# An antibody Fv against a helix and loop of 2-C-methyl-D-erythritol 2,4-cyclodiphosphate synthase

The binder covers one face of a helix, and the loop leading into it, on a bacterial 2-C-methyl-D-erythritol 2,4-cyclodiphosphate synthase. This surface mixes charged side chains with nonpolar patches.

Target: MADIPPIRIGQGFDVHVFGEGDHVMLGGVRVPHERGVVAHSDGDVALHALCDAILGALALGDIGVHFPPSDERWRGADSLGLLRHCVGLAVDRGWRLGNADITVVCERPKVGPHAALMRERIAGACGVGVDAVSVKATTSEKLGFTGRGEGIAAQAVALLVKA

Starting Fv: VH: EVQLVQSGAEVKKPGSSVKVSCKASGYNIRYFDMHWVRQAPGQSLEWIGYIHQALGETDYNQKFKNRATLTVDNPTNTAYMELSSLRSEDTAFYYCVNRIFGIQYWGQGTLVTVSS VL: DIQLTQSPSTLSASVGDRVTITCRASESLDEYSGNSLTWFQQKPGKAPKLLMYAVSFLASGVPSRFSGSGSGTEFTLTISSLQPDDFATYYCQQNYDLRWSFGQGTKVEVK

Computed backbone of the complex, before any changes:
């Protein structure tokens, strides 16, 4: 009987307020929208949540510990680059991504038309097949800050397996 | 401070190889994409390839795929670009470039001269 | 792979002129991160200097007379009032994926 392989789980949650701009970065994809988000990075709430999930599974804290907002080196940072960095930390410690599940919470923009490309970008950055990456969206039924269109939230779960 | 310091200028004969080093300080290069770029005199910039050591990833411009080898030495925090079967048209400044979350940090450049 | 073509190849201008340089991509870059279109300034005998990144963000220490814009296949670098220090060659670069490419350069020279 095969032993159950060592596994670790992590969870991430991120929020950005809408501001000026003509697009939102989500899952490594530029999604057209009448507003952007306020951020020092590219503001990709889905990728930031996934980074936090991976870091959480490693017990390495969160993205803010690794990439402080006060550090000008991260201004305008590419969140796929942040994701590749976090996956590198896992691989260096003998772990690899098993799968990831991401939920974006917003009334707008619509995520569904872009989800296939988001999955491809995330899978590429993580070194996994596209079937290991799920990207979903939901509204908050016009409740709360997401429902009022004040901002956008994302939640991610990551499973790491011993490599 | 992010700094990239490259090895000194080299003069090589056609058919030989060169290995340019790029020592990083201020961070651990194995967790970032390290790119190599060259510029022949009077010419535009030309991408050679990249390495991400922690992910085990390399990719090369097709022009260099069979001649260039990119490596990283973790203990010394040093990246290397080796170019074999040198020709006179390989005379150029060679740069290591570390992309850290959208911001590019460039080494000072290494002149490689290929002549008889 | 994505090819970048700059225009003009050479531009003659006087101090105080408004200068615009165009970079055209062989395919639309709209589906990529905004961190993907970068501009460099290079003076003779010197290494390229980062000027702008992510289409429109100024690099540290770059004067506000420089601005960038664009999307899709067309991107521009603008110098609102050319200064003596701005006579140089300018390159665009895409890093939308990990396989980088560069424009052929635009030389801005004294009229």
């Amino acid at each position: 009987m095969a032993d159950i392989p060592p596994i670790r789980i992590g969870q991430g949650f991120d929020v950005h307020v809408f501001g000026e701009g003509d697009h939102v970065m989500l899952g490594g994809v530029r999604v057209p929208h009448e507003r952007g988000v306020v951020a020092h990075s590219d503001g990709d709430v889905a990728l930031h949540a996934l980074c936090d999930a991976i870091l959480g599974a490693l017990a390495l804290g969160d993205i803010g510990v690794h990439f402080p907002p006060s550090d000008e080196r991260w201004r305008g940072a590419d969140s796929l680059g942040l994701l590749r960095h976090c996956v590198g930390l896992a691989v260096d410690r003998g772990w690899r991504l098993g799968n990831a599940d991401i939920t974006v919470v917003c009334e707008r923009p619509k995520v569904g038309p872009h989800a296939a490309l988001m999955r491809e970008r995330i899978a590429g950055a993580c070194g996994v097949g596209v079937d290991a990456v799920s990207v979903k969206a939901t509204t908050s039924e016009k409740l709360g800050f997401t429902g009022r269109g004040e901002g956008i939230a994302a939640q991610a779960v990551a499973l790491l397996v011993k490599a | 401070e992010v700094q990239l310091v490259q090895s000194g200028a080299e003069v090589k004969k056609p058919g030989s190889s060169v290995k340019v080093s790029c020592k990083a300080s201020g961070y651990n290069i194995r967790y970032f994409d390290m790119h190599w770029v060259r510029q022949a005199p009077g010419q535009s910039l030309e991408w050679i390839g990249y390495i991400h050591q922690a992910l085990g990833e390399t990719d090369y411009n097709q022009k260099f795929k069979n001649r260039a080898t990119l490596t990283v030495d973790n203990p010394t925090n040093t990246a290397y670009m080796e170019l074999s079967s040198l020709r006179s048209e390989d005379t150029a400044f060679y740069y290591c470039v570390n992309r850290i979350f959208g911001i590019q940090y460039w080494g000072q450049g290494t002149l490689v001269t290929v002549s008889s | 792979d994505i090819q970048l073509t700059q225009s003009p190849s050479t531009l003659s201008a006087s101090v105080g002129d408004r200068v615009t340089i165009t970079c055209r991509a062989s395919e639309s870059l709209d589906e990529y991160s905004g961190n993907s279109l970068t501009w460099f300034q290079q003076k003779p005998g010197k290494a390229p200097k980062l000027l702008m990144y992510a289409v429109s963000f100024l690099a540290s220490g770059v004067p506000s007379r420089f601005s960038g814009s664009g999307s899709g296949t067309e991107f521009t670098l603008t110098i609102s009032s050319l200064q003596p220090d701005d006579f140089a060659t300018y390159y665009c670069q895409q890093n939308y994926d990990l396989r980088w490419s560069f424009g052929q350069g635009t030389k801005v020279e004294v009229k």

Every structure and binding outcome here comes from computation rather than experiment. Numbering runs sequentially along each chain instead of following an antibody scheme. Binder residues are marked VH or VL, and all others are the target's.

At the start, VH Tyr31 lies along the helix at His85, Gly88, Leu89 and Asp92. VH Asp33 and VH Glu57 form salt bridges with Arg84, and VH Arg30 forms one with Asp92. VH Phe101 sits between helix and loop, among Phe67, Trp74, Leu82 and His85. Each mutant is made from, and compared with, the parent, meaning the best design so far.

## Around Arg84 and the edges of the site

VH Asp33 to Thr presumably makes the Fv a poorer binder than the parent. The aspartate pairs with Arg84, whereas the mutant cannot be placed reliably on the target. Threonine has no charge to offer the arginine, so the missing salt bridge is a likely cause.

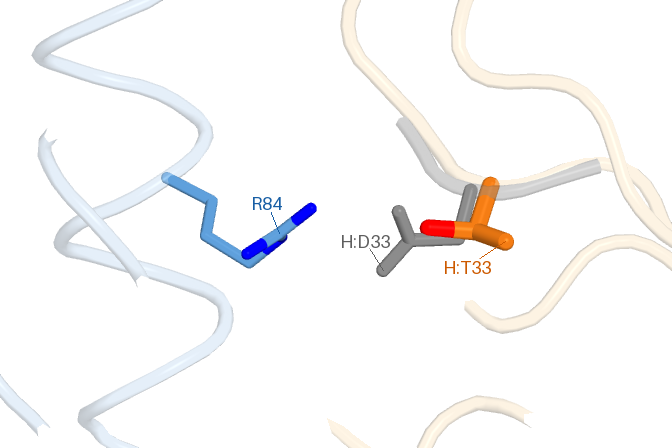
VH Asp33 to Thr beside Arg84, with the old side chain gray, the new one orange and target residues blue. These views use one predicted model apiece and draw its polar contacts as dashes; some don't hold up in repeat predictions, and the text doesn't count them.

After VH Arg30 to Tyr, VL Glu31 to Asn and VL Leu98 to Trp, the model points to a loss in affinity. In the parent, VH Arg30 pairs with Asp92, VL Glu31 meets Leu117 and Arg121, and VL Leu98 grazes Arg84. The mutant's position is uncertain. Two charges disappear and bulk is added together, so the cost cannot be apportioned.

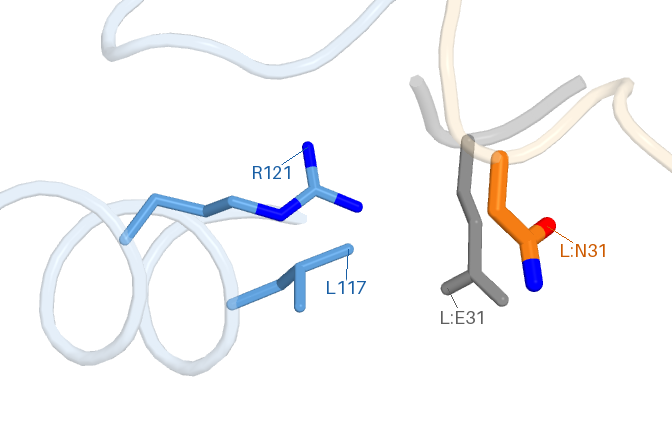
VL Glu31 to Asn near Leu117 and Arg121, with the mutant laid onto the parent's pose.

VL Leu98 to Tyr alone is expected to weaken binding. The leucine only brushes Arg84, yet with tyrosine no dependable binding mode emerges. There may be too little room beside the arginine for a rigid ring.

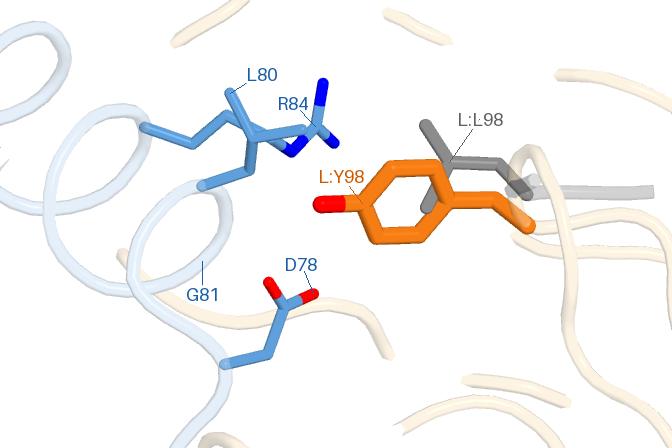
VL Leu98 to Tyr near Asp78, Leu80, Gly81 and Arg84.

## CDR-H3 and CDR-L1 at the target's loops

With VH Gly102 to Ser, the interface is predicted to bind better. Glycine hardly reaches Asp78, while serine makes a backbone-to-backbone hydrogen bond with Arg73 and also bonds to the backbone of Arg75. Elsewhere, VH Ile100 shifts from Trp74 to Arg73, VL Phe57 meets Arg75, and VL Glu31 gains a salt bridge with Arg121. VH Arg99 loses its salt bridge with Asp78, and VH Phe101 leaves Ala77. A small polar residue seems well suited to the loop's exposed backbone. This mutant becomes the parent.

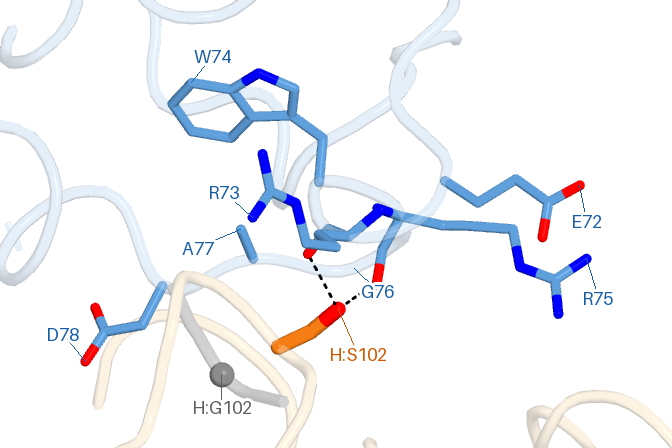
VH Gly102 to Ser along the target loop from Glu72 to Asp78.

VL Tyr32 to Pro appears inconsequential for predicted binding. Tyrosine rests against Arg121, while proline lies against Asp78 and Leu80, and VL Ser33 gains contact with Asp42. The exchange looks even, and the parent keeps its tyrosine.

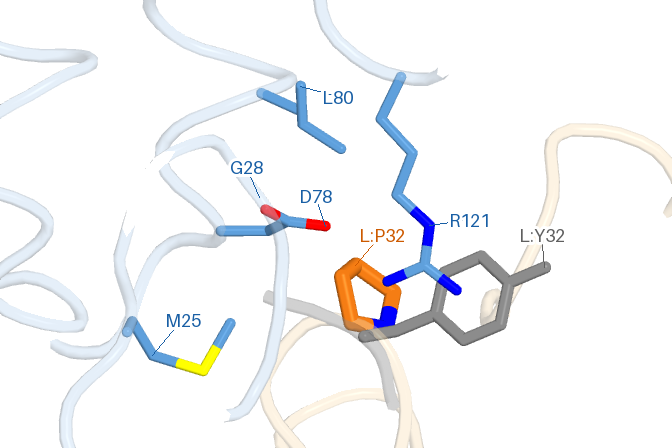
VL Tyr32 to Pro near Asp78, Leu80 and Arg121.

The Fv with VL Ser33 to Phe should, by the model, bind less avidly than the parent. Serine skims Met25, Asp42 and Asp78. Phenylalanine finds nonpolar partners in Met25 and Leu80, but VL Tyr32 loses Arg121. The ring may displace CDR-L1, or be a poor neighbor for the aspartates.

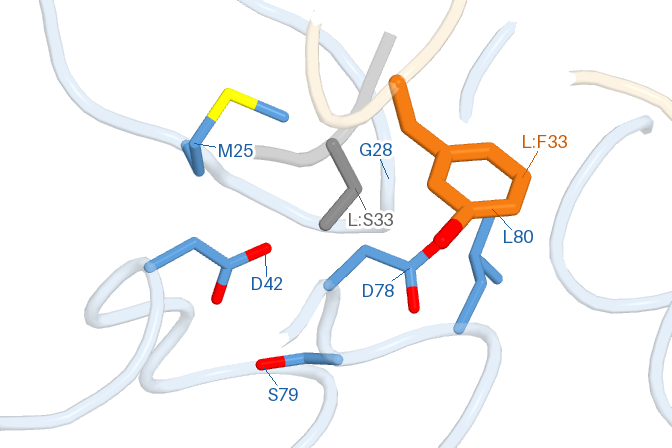
VL Ser33 to Phe near Met25, Asp42, Asp78 and Leu80.

Together, VH Ala54 to Leu, VH Ser102 to Glu and VL Asn35 to Ile make a binder predicted to be inferior to the parent. VH Leu54 extends the alanine's Gly88 contact to Val91 and Asp92, and VL position 35 has no lasting contact either way. VH Glu102 lacks the serine's hydrogen bonds and only skirts Gly76, Ala77 and Asp78, where it risks charge repulsion. VH Tyr31 and VH Leu55 also lose helix contacts. The lost hydrogen bonds are a plausible cause, though not an isolated one.

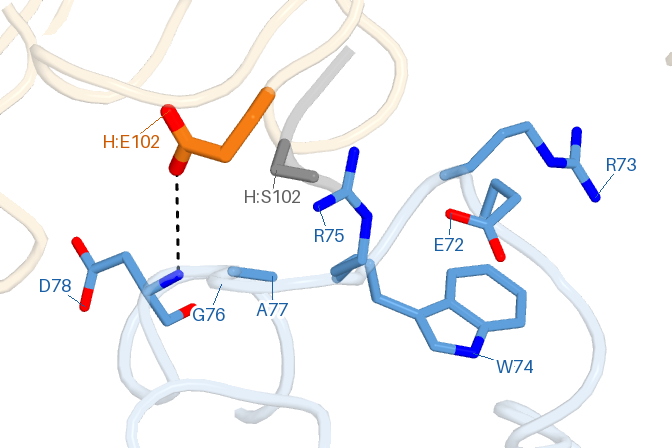
VH Ser102 to Glu beside Arg73, Arg75, Gly76, Ala77 and Asp78.

## CDR-H1 on the helix

After VH Tyr31 to Leu, the binder shows a large computed gain in affinity. Tyrosine spans His85, Gly88, Leu89 and Asp92, with hydrogen bonds to His85 and Asp92. Leucine keeps just the packing against Leu89 and Asp92. VL Ser33 settles against Asp78, while VH Ala54 eases off Gly88 and VH Ile100 off Arg73. These contacts do not explain so large a gain, although a compact aliphatic side chain may sit more comfortably on the helix. The substitution is carried forward.

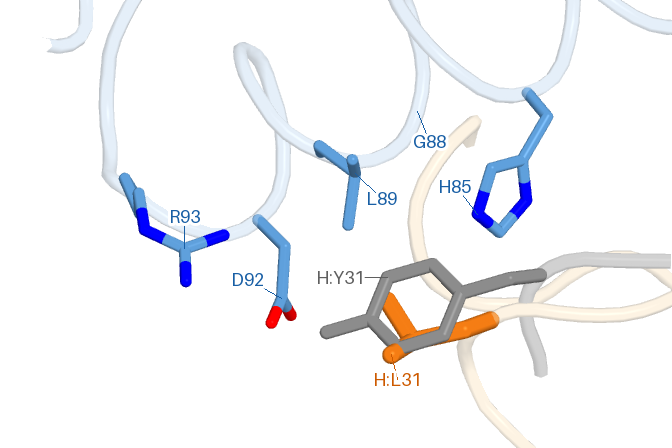
VH Tyr31 to Leu against His85, Gly88, Leu89 and Asp92.

Combining VH Phe32 to His, VL Tyr32 to Phe and VL Ser33 to Pro is expected to weaken binding. VH Phe32 rests on His85, which the smaller, more polar histidine scarcely reaches. VL position 32 makes no stable contact before or after, and VL Pro33 adds Met25 to the serine's Asp78 contact. Looser packing at His85 may outweigh the additions, but the substitutions are not separated.

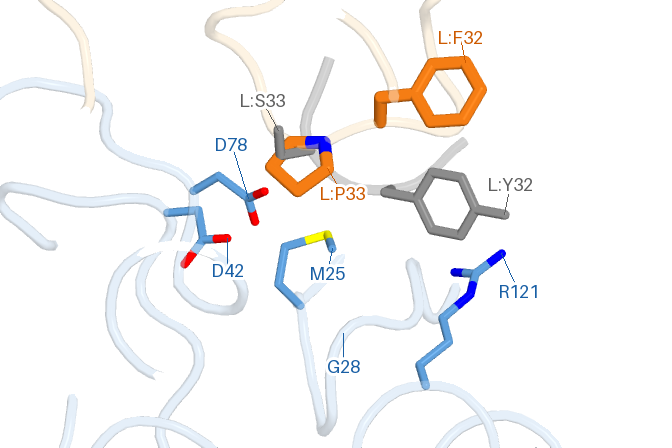
VL Ser33 to Pro and VL Tyr32 to Phe near Met25, Asp42, Asp78 and Arg121.

## The CDR3 loops

For the VL Leu98 to Ile mutant, the modelled interface binds about the same. Leucine now lies against Arg84, and isoleucine touches it more lightly. An aliphatic residue of this size seems acceptable in either shape. The parent is unchanged.

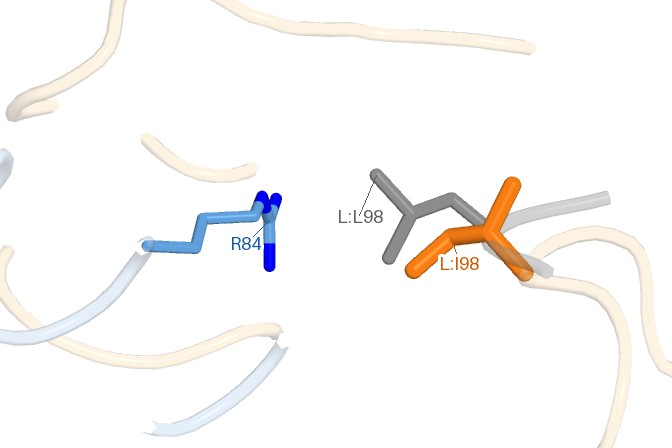
VL Leu98 to Ile beside Arg84.

VH Phe101 to Tyr appears neutral for predicted binding. Both rings contact Phe67, Trp74 and His85, with tyrosine trading Leu82 for Arg73. VH Ile100 regains Arg73, while VL Asp30 loses a backbone hydrogen bond to the target's Arg30. The pocket seems to accept the hydroxyl without rewarding it, and phenylalanine stays.

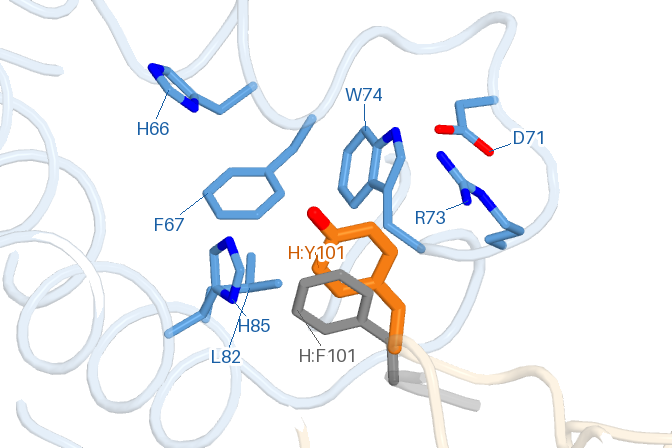
VH Phe101 to Tyr among Phe67, Arg73, Trp74, Leu82 and His85.

## CDR-H2 and the surrounding contacts

The Fv with VH His52 to Phe, VH Ala54 to Pro and VL Gly34 to Phe is predicted to bind more avidly than the parent. The original residues make faint or no lasting contact. Now VH Phe52 lies against Arg84, VH Pro54 covers Gly88 and Val91, and VL Phe34 covers Gly76. VH Asn28 gains a hydrogen bond to Asp92, VH Leu31 shifts from Asp92 toward His85 and Gly88, and VH Leu55 leaves Arg84 and Gly88. Glycines leave room for rings to approach the backbone, and arginine offers a flat face for packing, so each substitution could contribute. All three enter the parent.

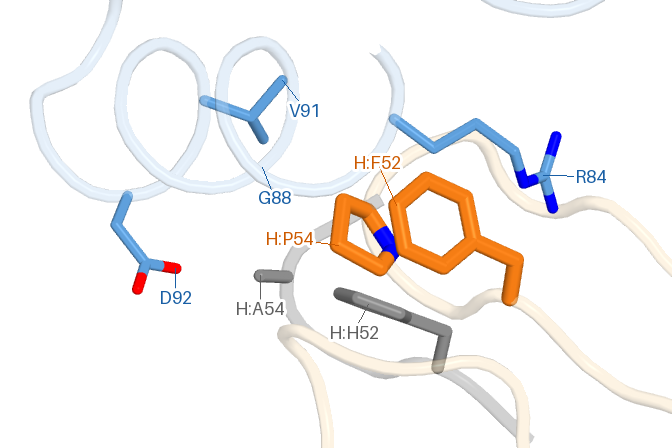
VH Ala54 to Pro and VH His52 to Phe near Arg84, Gly88, Val91 and Asp92.

VH Leu31 to Glu, VL Tyr32 to Asn and VL Phe34 to Trp presumably leave the binder far inferior to the parent. The leucine covers His85, Gly88 and Leu89, the tyrosine brushes Met25, and the phenylalanine covers Gly76. The mutant finds no trustworthy placement. A carboxylate on a largely nonpolar patch near Asp92 is one suspect, and the larger ring at Gly76 is another.

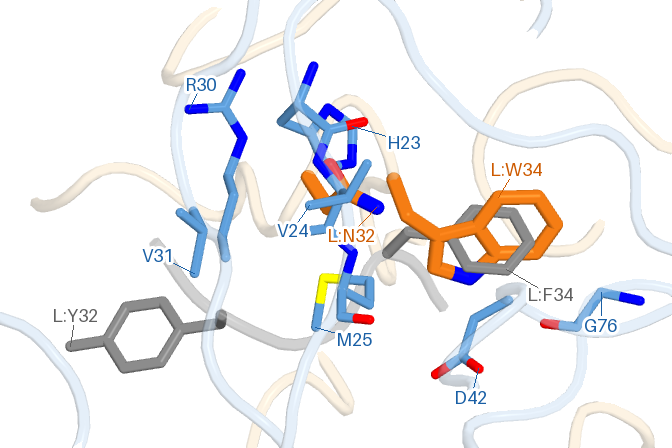
VL Phe34 to Trp and VL Tyr32 to Asn near the target's Met25, Arg30 and Gly76, with the mutant laid onto the parent's pose.

After the reversions VH Phe52 to His, VH Ser102 to Gly and VL Phe34 to Gly, predicted affinity drops sharply. They remove the rings on Arg84 and Gly76, along with the serine that bonds to the backbone of Arg73, Arg75 and Ala77. The binding mode is unresolved, which suggests that VH Leu31 and VH Pro54 are not enough without this group.

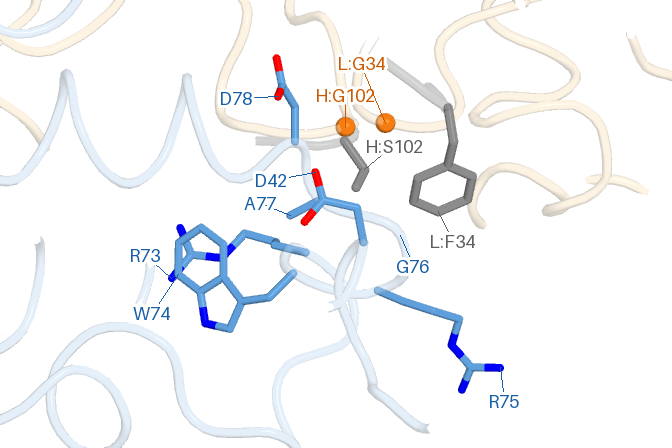
VH Ser102 to Gly and VL Phe34 to Gly beside the loop from Arg73 to Asp78.

VH Pro54 to Tyr, VH Ser102 to Gly and VL Tyr96 to Glu are expected to weaken binding greatly. In the parent, the proline fits against Gly88 and Val91, the serine holds the loop, and VL Tyr96 grazes Arg121. The model cannot settle on an arrangement for the mutant. Crowding at the helix and loss of the serine could both matter.

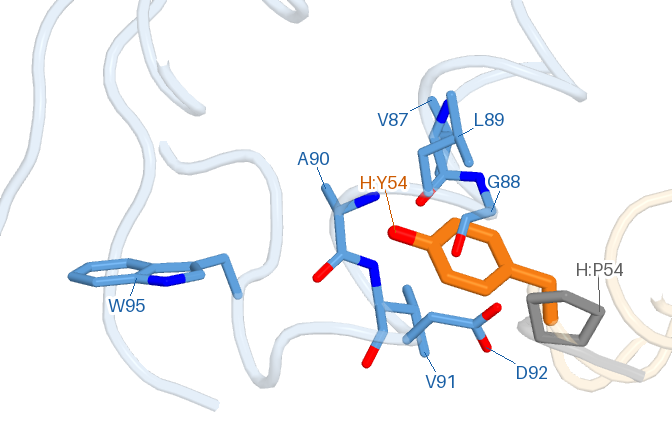
VH Pro54 to Tyr near Val87, Gly88, Val91 and Asp92, with the mutant laid onto the parent's pose.

With VH Leu31 to Phe, VH Leu55 to Pro and VL Asp30 to Thr, the interface is computed to bind far worse. VH Leu31 lies on the helix, VH Leu55 meets Val87, Cys126 and Gly127, and VL Asp30 contacts the target's Arg30. How the mutant would sit is unclear. A ring at VH position 31 may fit poorly, as tyrosine seems to, but proline could equally distort CDR-H2.

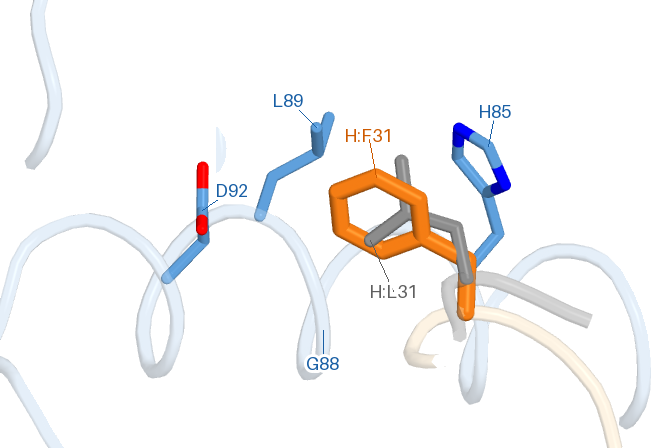
VH Leu31 to Phe near His85, Gly88, Leu89 and Asp92.

VH Phe52 to Trp, VH Ile103 to Asp and VL Leu98 to Pro appear highly detrimental to predicted binding. VH Phe52 and, lightly, VL Leu98 flank Arg84, while VH Ile103 lies against Arg73. No credible complex results. Reshaping the surroundings of Arg84 and replacing nonpolar packing with a charge may each contribute.

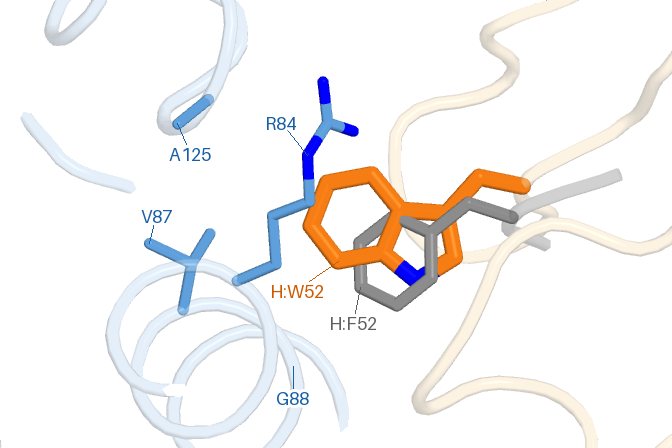
VH Phe52 to Trp near Arg84, Val87, Gly88 and Ala125.

## The whole interface

The best design carries VH Tyr31 to Leu, VH His52 to Phe, VH Ala54 to Pro, VH Gly102 to Ser and VL Gly34 to Phe. It is predicted to bind far better than the starting Fv, with a confidently modelled interface.

Final Fv: VH: EVQLVQSGAEVKKPGSSVKVSCKASGYNIRLFDMHWVRQAPGQSLEWIGYIFQPLGETDYNQKFKNRATLTVDNPTNTAYMELSSLRSEDTAFYYCVNRIFSIQYWGQGTLVTVSS VL: DIQLTQSPSTLSASVGDRVTITCRASESLDEYSFNSLTWFQQKPGKAPKLLMYAVSFLASGVPSRFSGSGSGTEFTLTISSLQPDDFATYYCQQNYDLRWSFGQGTKVEVK

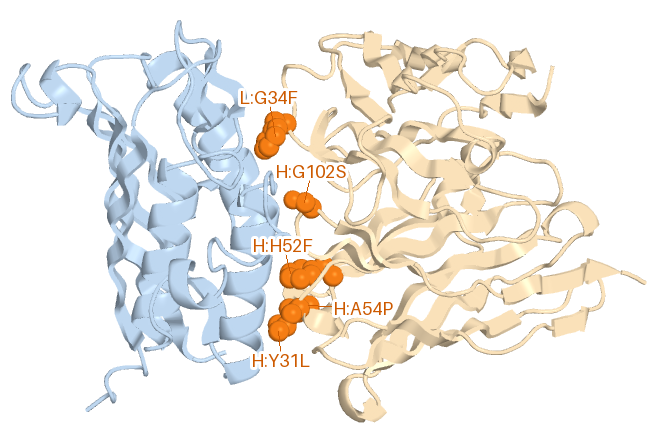
The final complex, with the target pale blue, the binder pale orange and side chains that differ from the start as orange spheres.

On the helix, the predictions favor compact nonpolar residues bordered by complementary charges. Leucine at VH 31, over His85, Gly88 and Leu89, gives the largest gain from a single substitution. Arg84 wants an acid at VH 33, accompanied in the model by VH Glu57 and a leucine or isoleucine at VL 98. VH Asn28 and VH Arg30 meet Asp92.

Toward the loop, they favor phenylalanine or tyrosine at VH 101, between Phe67, Trp74 and His85, and serine at VH 102 to hydrogen bond with the target's backbone. VH Phe52 on Arg84, VH Pro54 on Gly88 and Val91, and VL Phe34 on Gly76 are supported as a set.

The predictions disfavor replacing VH Asp33 with threonine, and putting an aromatic ring at VL 33 or VL 98. Acids at VH 31, VH 102 or VH 103, and larger side chains at VH 52, VH 54 or VL 34, also merit caution, although that evidence comes only from mutants with several substitutions.